# A nanobody's CDR3 loop and a DUF721 domain

The target is a DUF721 domain-containing protein from Candidatus Amoebophilus.

Target sequence: MYHREPTAINQLVKKLIEQSPHRHKLEEASIIDAWYRIMPTIVKRRTEQIYVRQNKVFVKLNSAPLRQELQNTKHQILKMLQPYVIDYTIVDILFTV

Starting nanobody, numbered sequentially along the chain: QVQLQESGGGLVQAGGSLRVSCAASGRISRTYQMAWFRQAPGKEREFLAAMLPNGSTDYGDSVRGRFTISRDYAKNSVDLQLDGLRPEDTAVYYCAATDFRGSGRLQILYEYWGQGTQVTVSS

Modelled complex:
Amino acid sequence: MYHREPTAINQLVKKLIEQSPHRHKLEEASIIDAWYRIMPTIVKRRTEQIYVRQNKVFVKLNSAPLRQELQNTKHQILKMLQPYVIDYTIVDILFTV
Amino acid sequence: QVQLQESGGGLVQAGGSLRVSCAASGRISRTYQMAWFRQAPGKEREFLAAMLPNGSTDYGDSVRGRFTISRDYAKNSVDLQLDGLRPEDTAVYYCAATDFRGSGRLQILYEYWGQGTQVTVSS
């Protein structure tokens, strides 16, 4: 019952975000937050740096085997991150050491 | 501490069925994504099925509706029903657990592993 109104509230929040002069930075922060919310502890512990530039996500890891495995499955990881942004297309994710 | 133990492996003729079970310690089955993998000699570990804490399931392509993952509340276990078994299904079957919030098919996402149970399918 109480969740029937979240659609109207979500639409209002989306409109406010779209009108913000800093919209890009808000969406980029949401992507970084989503990474730490979604990824397992074993991956989060090895994440040294994460940032967004030109609609691409860059993740620096302190484990070469982990970097290789995540790079091989980046398409799945991209699909998992996309729902956490509103009007922002993540075009790629790149893993480095 | 998370502890996982598989059971139910064995020898079965082609076309037969087996049920493998993963008993989990503590509250693992309520807060972790549980999955089954298998590894045949000389091959990489292969994802079979996962069950998320909310009851959602995901299946690997190789099982194509032959395997069914389910939860047993009484035993605090996550089971995998193996139907239509073929000789190429012969492998060690592993249970694993992760706190990954998405559907996790990659073995590197799983922190906790059981010791495995052998399934052998004869011609």

All structures and binding outcomes described here come from computation, and none has been measured.

## The CDR3 loop

The first candidate carries D99L, which replaces an acidic side chain in the binder's CDR3 with a hydrophobic one. The starting design, for now the running best, cannot be placed reliably on the target, so D99 has no known partners. The candidate is predicted to bind worse. Its placement is also uncertain, leaving no contacts to explain the decline.

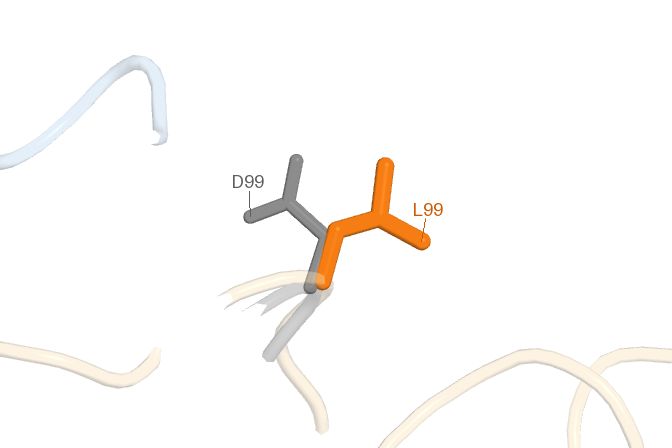
Binder substitution D99L, with no target residue near enough to draw; close-ups show the old side chain in gray, the new one in orange and target residues in blue. These views use one predicted model apiece and draw its polar contacts as dashes; the discussion ignores those that don't recur across predictions.

L106V shortens a hydrophobic side chain further along the loop, again with no established target neighbors. Predicted affinity is about the same, and the binding mode remains unresolved. The starting design stays the running best.

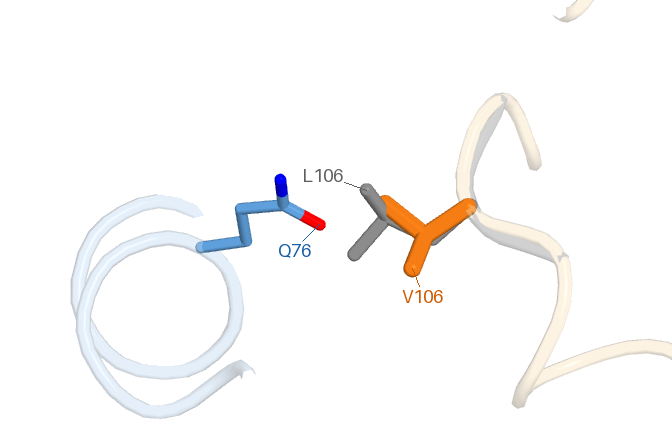
Binder substitution L106V, with target Q76.

D99S returns to the aspartate, whose surroundings are unknown, and substitutes a small polar residue. Predicted affinity decreases. Serine can form hydrogen bonds but has neither the charge nor the reach of aspartate; without a trustworthy complex, it is unclear whether either matters.

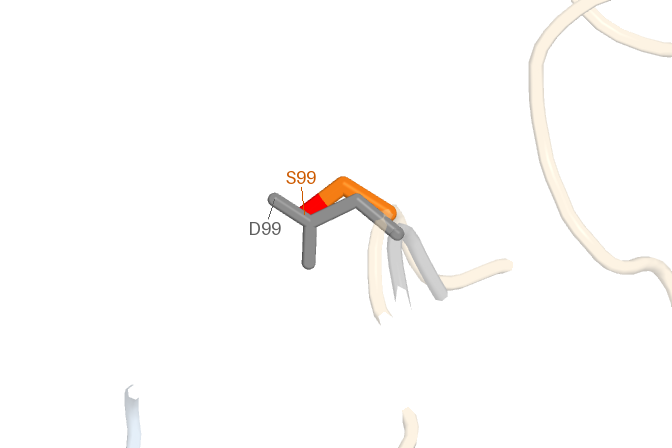
Binder substitution D99S, with no target residue near enough to draw.

F100I exchanges an aromatic ring, also without assignable contacts, for a branched aliphatic group. This candidate is predicted to bind worse than the start. No dependable arrangement emerges, so a preference for the ring is only a possibility.

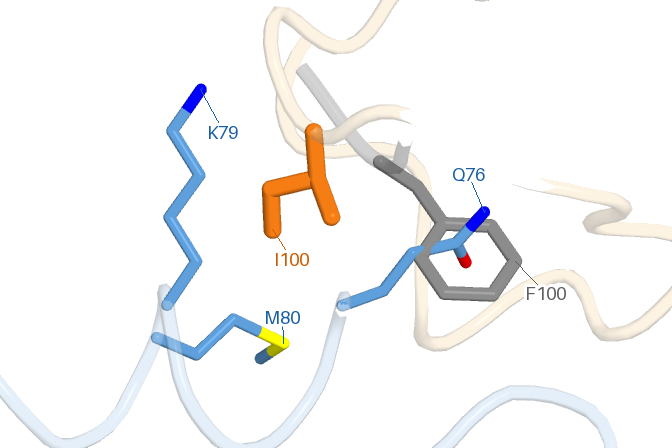
Binder substitution F100I, with target Q76, K79 and M80.

D99N keeps the shape of the still unplaced aspartate and removes its charge. Predicted affinity is lower, and the complex is again uncertain. Since leucine, serine and asparagine all fall short, the carboxylate itself may be useful. None of the substitutions so far is carried forward.

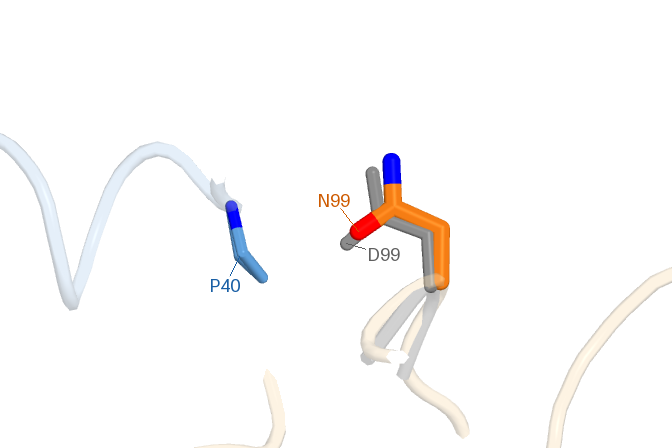
Binder substitution D99N, with target P40.

## The target surface from E69 to M80

I108G removes a whole side chain from CDR3, one whose neighbors cannot be identified in the starting design. The candidate is predicted to bind better and becomes the running best.

The binder now has a credible position on the target, with the backbone of G108 hydrogen-bonded to the target's helical residue E69. Isoleucine branches close to the main chain, which restricts its conformation and can obstruct an approaching partner. Glycine probably gives the loop the room or flexibility to present its backbone to the glutamate.

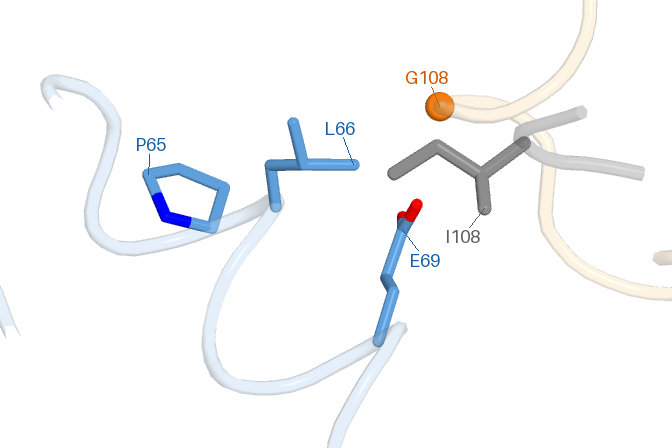
Binder substitution I108G, with target P65, L66 and E69.

The next candidate adds L106Y and Q107R together. In the running best, binder L106 rests against target E69 and T73, while binder Q107 only grazes E69. Predicted affinity increases, and both substitutions are carried forward.

Y106 lies against target E69 and N72, and R107 forms a salt bridge with E69. Elsewhere in the loop, F100 gains contact with target Q76. A tyrosine offers a broad face with a polar edge, a reasonable match for polar helical residues, and arginine complements the glutamate's charge. Because the two arrive together, the gain cannot be assigned to either.

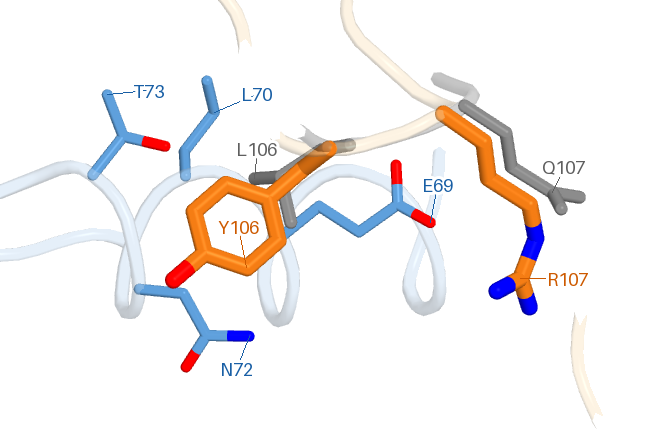
Binder substitutions L106Y and Q107R, with target E69, L70, N72 and T73.

G102L puts a hydrophobic side chain on a binder glycine that makes slight contact with target Q76 and M80. Predicted affinity is much lower, and the substitution is dropped. The model no longer settles on a binding mode. Although a nearby methionine could suit leucine chemically, the loop may need the small size or backbone freedom of glycine here.

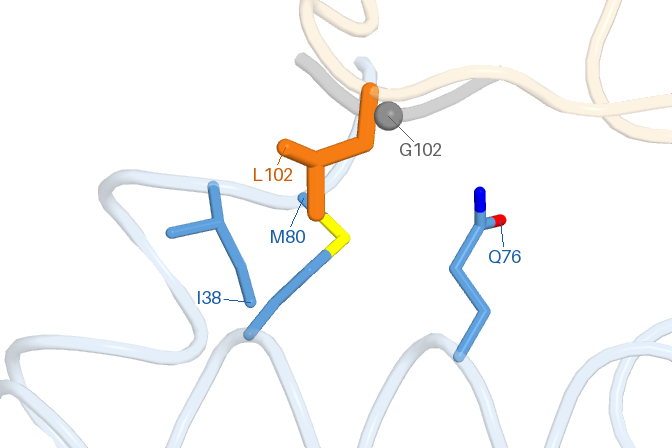
Binder substitution G102L, overlaid on the earlier complex, with target I38, Q76 and M80.

R107T replaces the binder arginine that pairs with target E69 with a short, neutral residue. The candidate is predicted to bind far better, and it becomes the running best, carrying Y106, T107 and G108.

The salt bridge is gone, T107 only brushes E69, and binder F100 loses its contact with target Q76. These losses do not explain the improvement. One possibility is that threonine, being compact and branched, steadies the loop better than the long, flexible arginine. Exposed salt bridges often contribute little once the cost of shedding water is paid, and this one is evidently dispensable in the model.

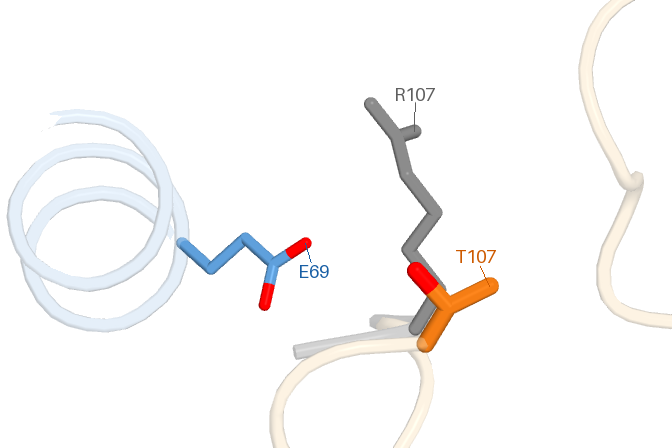
Binder substitution R107T, with target E69.

## The target surface around I42 and R45

L109I moves the branch point of a binder side chain that lightly touches target P40, I42, V43, E69 and L70. Predicted affinity decreases sharply, and the running best is unchanged.

The candidate has no reliable placement on the target. Leucine and isoleucine are equal in size and similarly hydrophobic, so shape is the likely cause. A branch next to the backbone may fit poorly among these mostly nonpolar neighbors, or may distort the loop beside G108.

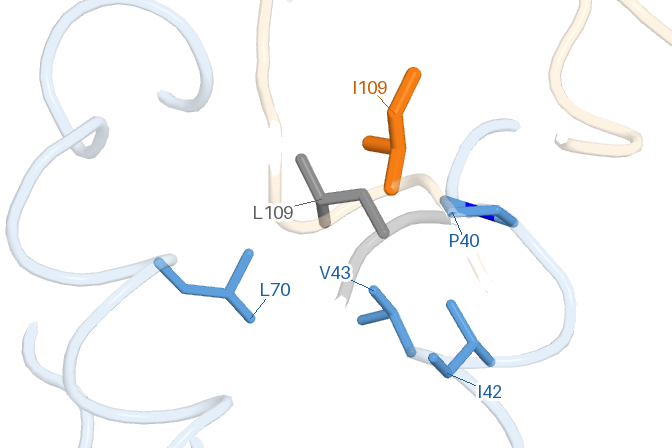
Binder substitution L109I, with target P40, I42, V43 and L70.

Y110F removes the hydroxyl from a binder tyrosine that has only a glancing contact with target I42. This candidate is predicted to bind much worse, so tyrosine stays. F110 makes the same light contact, and the interface offers no explanation. The hydroxyl might help organize the nanobody itself, but that is conjecture.

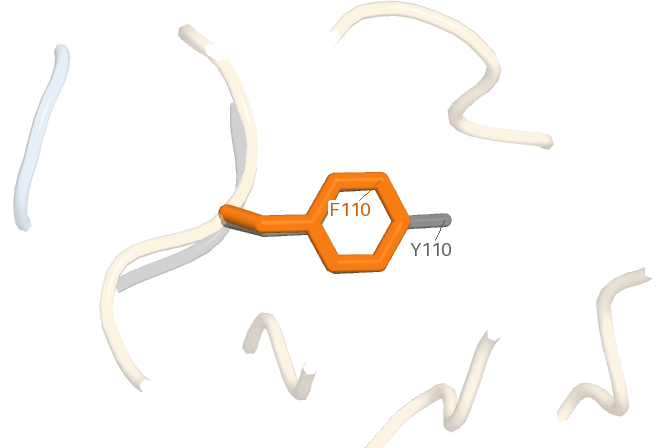
Binder substitution Y110F, with no target residue near enough to draw.

E111N shortens and neutralizes a binder glutamate that lies against target I42 and forms a salt bridge with target R45. Predicted affinity is far lower, and the glutamate is retained.

N111 still meets I42, but the link to R45 disappears, which probably accounts for the decline. Glutamate can lay its short hydrocarbon stem on the isoleucine while its carboxylate reaches the arginine. The contrast with position 107 shows that salt bridges need to be judged individually: a drawn ion pair does not reveal how much it is worth.

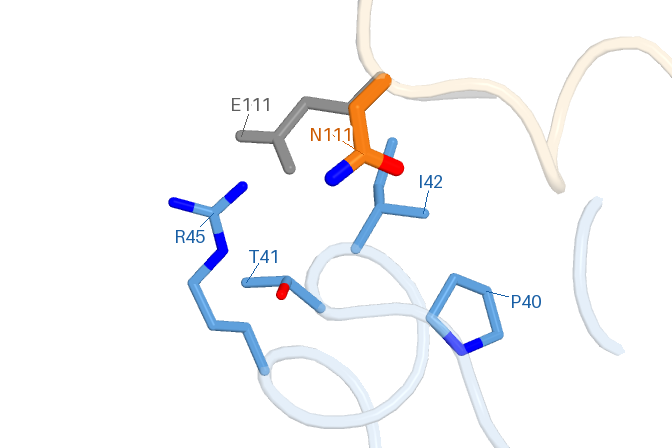
Binder substitution E111N, with target P40, T41, I42 and R45.

## The target surface between I38 and M80

R101D reverses the charge of a binder residue that leans on target I38 and shares a backbone-to-backbone hydrogen bond with it. Predicted affinity decreases greatly, and the substitution is not kept.

The position of the binder becomes uncertain. Aspartate has the same backbone groups, so the side chain presumably matters. The long stem of arginine can cover a hydrophobic residue, whereas aspartate would bring a charge close to I38 and might also disturb the backbone pairing. Length and charge change together, and their effects cannot be separated.

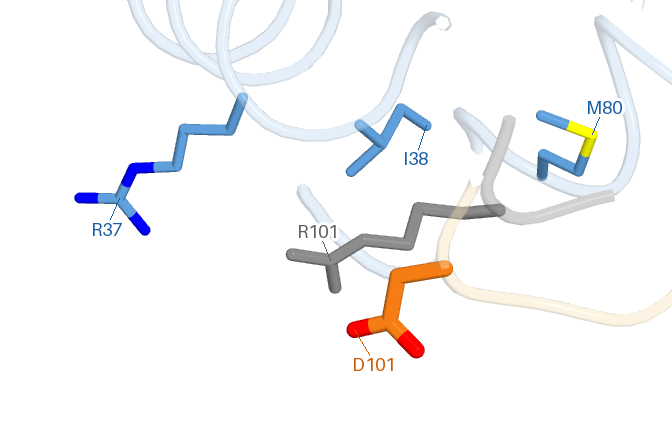
Binder substitution R101D, with target R37, I38 and M80.

F100Y adds a hydroxyl to the binder ring that nestles against target M39, P40 and M80. The candidate is predicted to bind far worse and is set aside. No well-defined complex remains. Methionine and proline make a nonpolar setting suited to phenylalanine, in which a hydroxyl may lack either space or a hydrogen-bond partner.

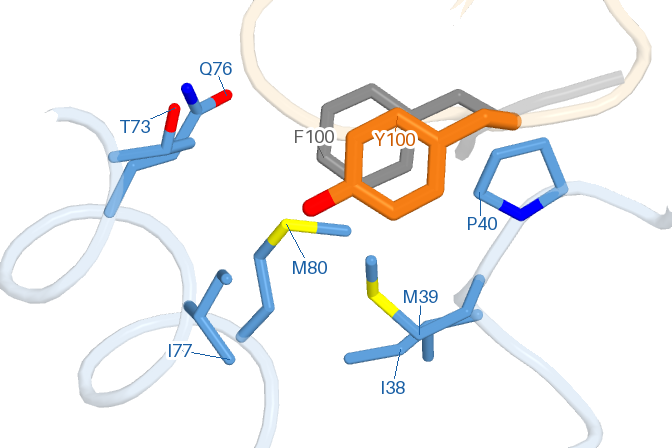
Binder substitution F100Y, overlaid on the earlier complex, with target I38, M39, P40, T73, Q76, I77 and M80.

Another candidate combines F100Y with G102L. In the running best, F100 sits against target M39, P40 and M80, and G102 just reaches target Q76 and M80. With the pair, predicted affinity is much lower, and neither is adopted.

The binder docks in a shifted position. Y100 keeps M39 and P40 but leaves M80, while L102 presses against Q76 and M80. Binder R101 gains contact with M80, and binder Y106 trades target N72 for P65 and L66. The backbone hydrogen bonds from binder R101 to target I38 and from binder S103 to target Q76 are both lost. The added bulk seems to displace the loop, and the new nonpolar contacts apparently fail to make up for what is given away.

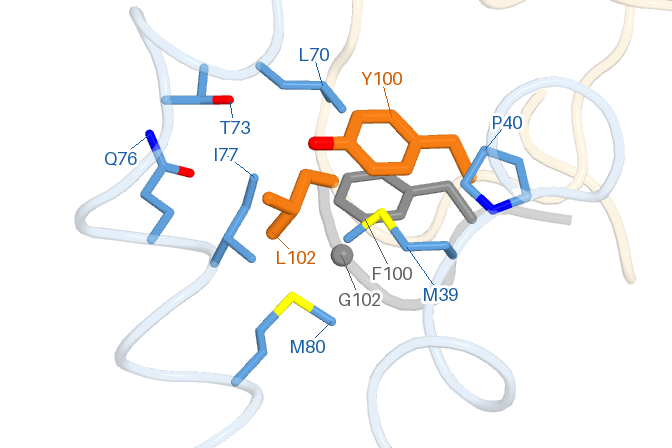
Binder substitutions F100Y and G102L, with target M39, P40, L70, T73, Q76, I77 and M80.

G102L is then tested alone in the running best, which has threonine at 107 where the earlier test had arginine. Binder G102 again lies at the fringe of target Q76 and M80. Predicted affinity decreases steeply, and the running best stands. The binder cannot be placed with confidence. Leucine fares badly in every background tried, which supports a need for glycine between the hydrogen-bonding residues R101 and S103.

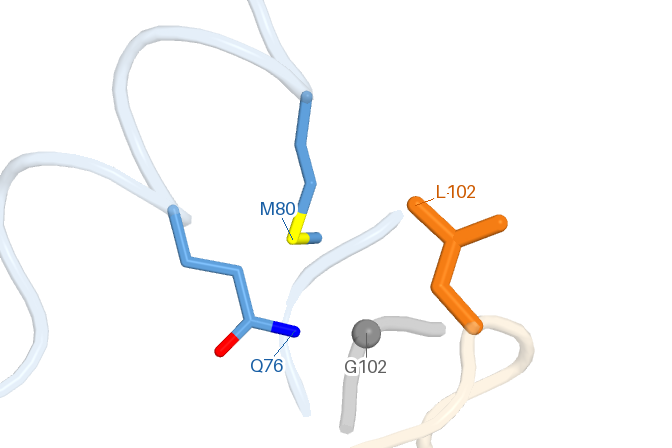
Binder substitution G102L, with target Q76 and M80.

## The interface as a whole

The best design overall is the candidate produced by R107T, which differs from the start by L106Y, Q107T and I108G. It is predicted to bind far better than the start, with a confidently modelled interface.

Final sequence: QVQLQESGGGLVQAGGSLRVSCAASGRISRTYQMAWFRQAPGKEREFLAAMLPNGSTDYGDSVRGRFTISRDYAKNSVDLQLDGLRPEDTAVYYCAATDFRGSGRYTGLYEYWGQGTQVTVSS

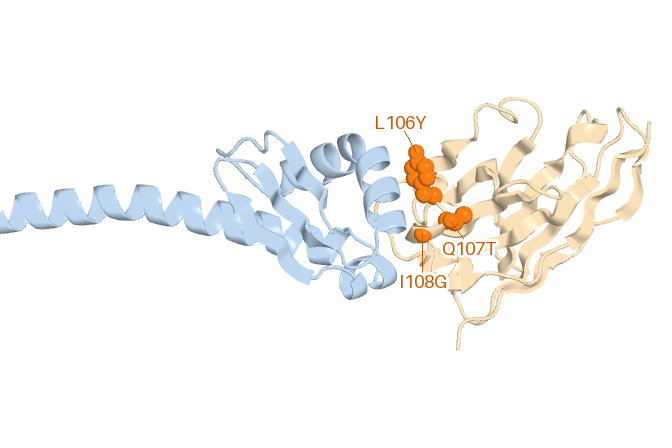
The final complex, with the target in pale blue, the binder in pale orange and the side chains that differ from the start as orange spheres.

The predictions favor a CDR3 that combines closely fitting side chains with backbone hydrogen bonds. Around the target's M39–P40 loop, they favor aspartate at binder position 99, which in the final complex rests on P40 and T41 and hydrogen-bonds to T41, including its backbone. Its alternatives were tested only in the starting design. Position 100 is best served by phenylalanine against target M39, P40 and M80, and position 101 by arginine along I38. Glutamate at 111 covers target I42 and pairs with R45.

The backbone of binder R101, S103 and G108 bonds to target I38, Q76 and E69, respectively, and glycine is favored at both 102 and 108. Binder Y106 lies on target E69 and N72, though its own contribution was never isolated. At 107, compact threonine is preferred to arginine despite the neighboring acid.

The changes to avoid, according to the predictions, are bulk at 102, a hydroxyl at 100, aspartate at 101, and loss of the acid at 99 or 111. Leucine at 109 and tyrosine at 110 are also best retained: they touch the target only lightly, yet even their closest chemical relatives greatly lower predicted affinity.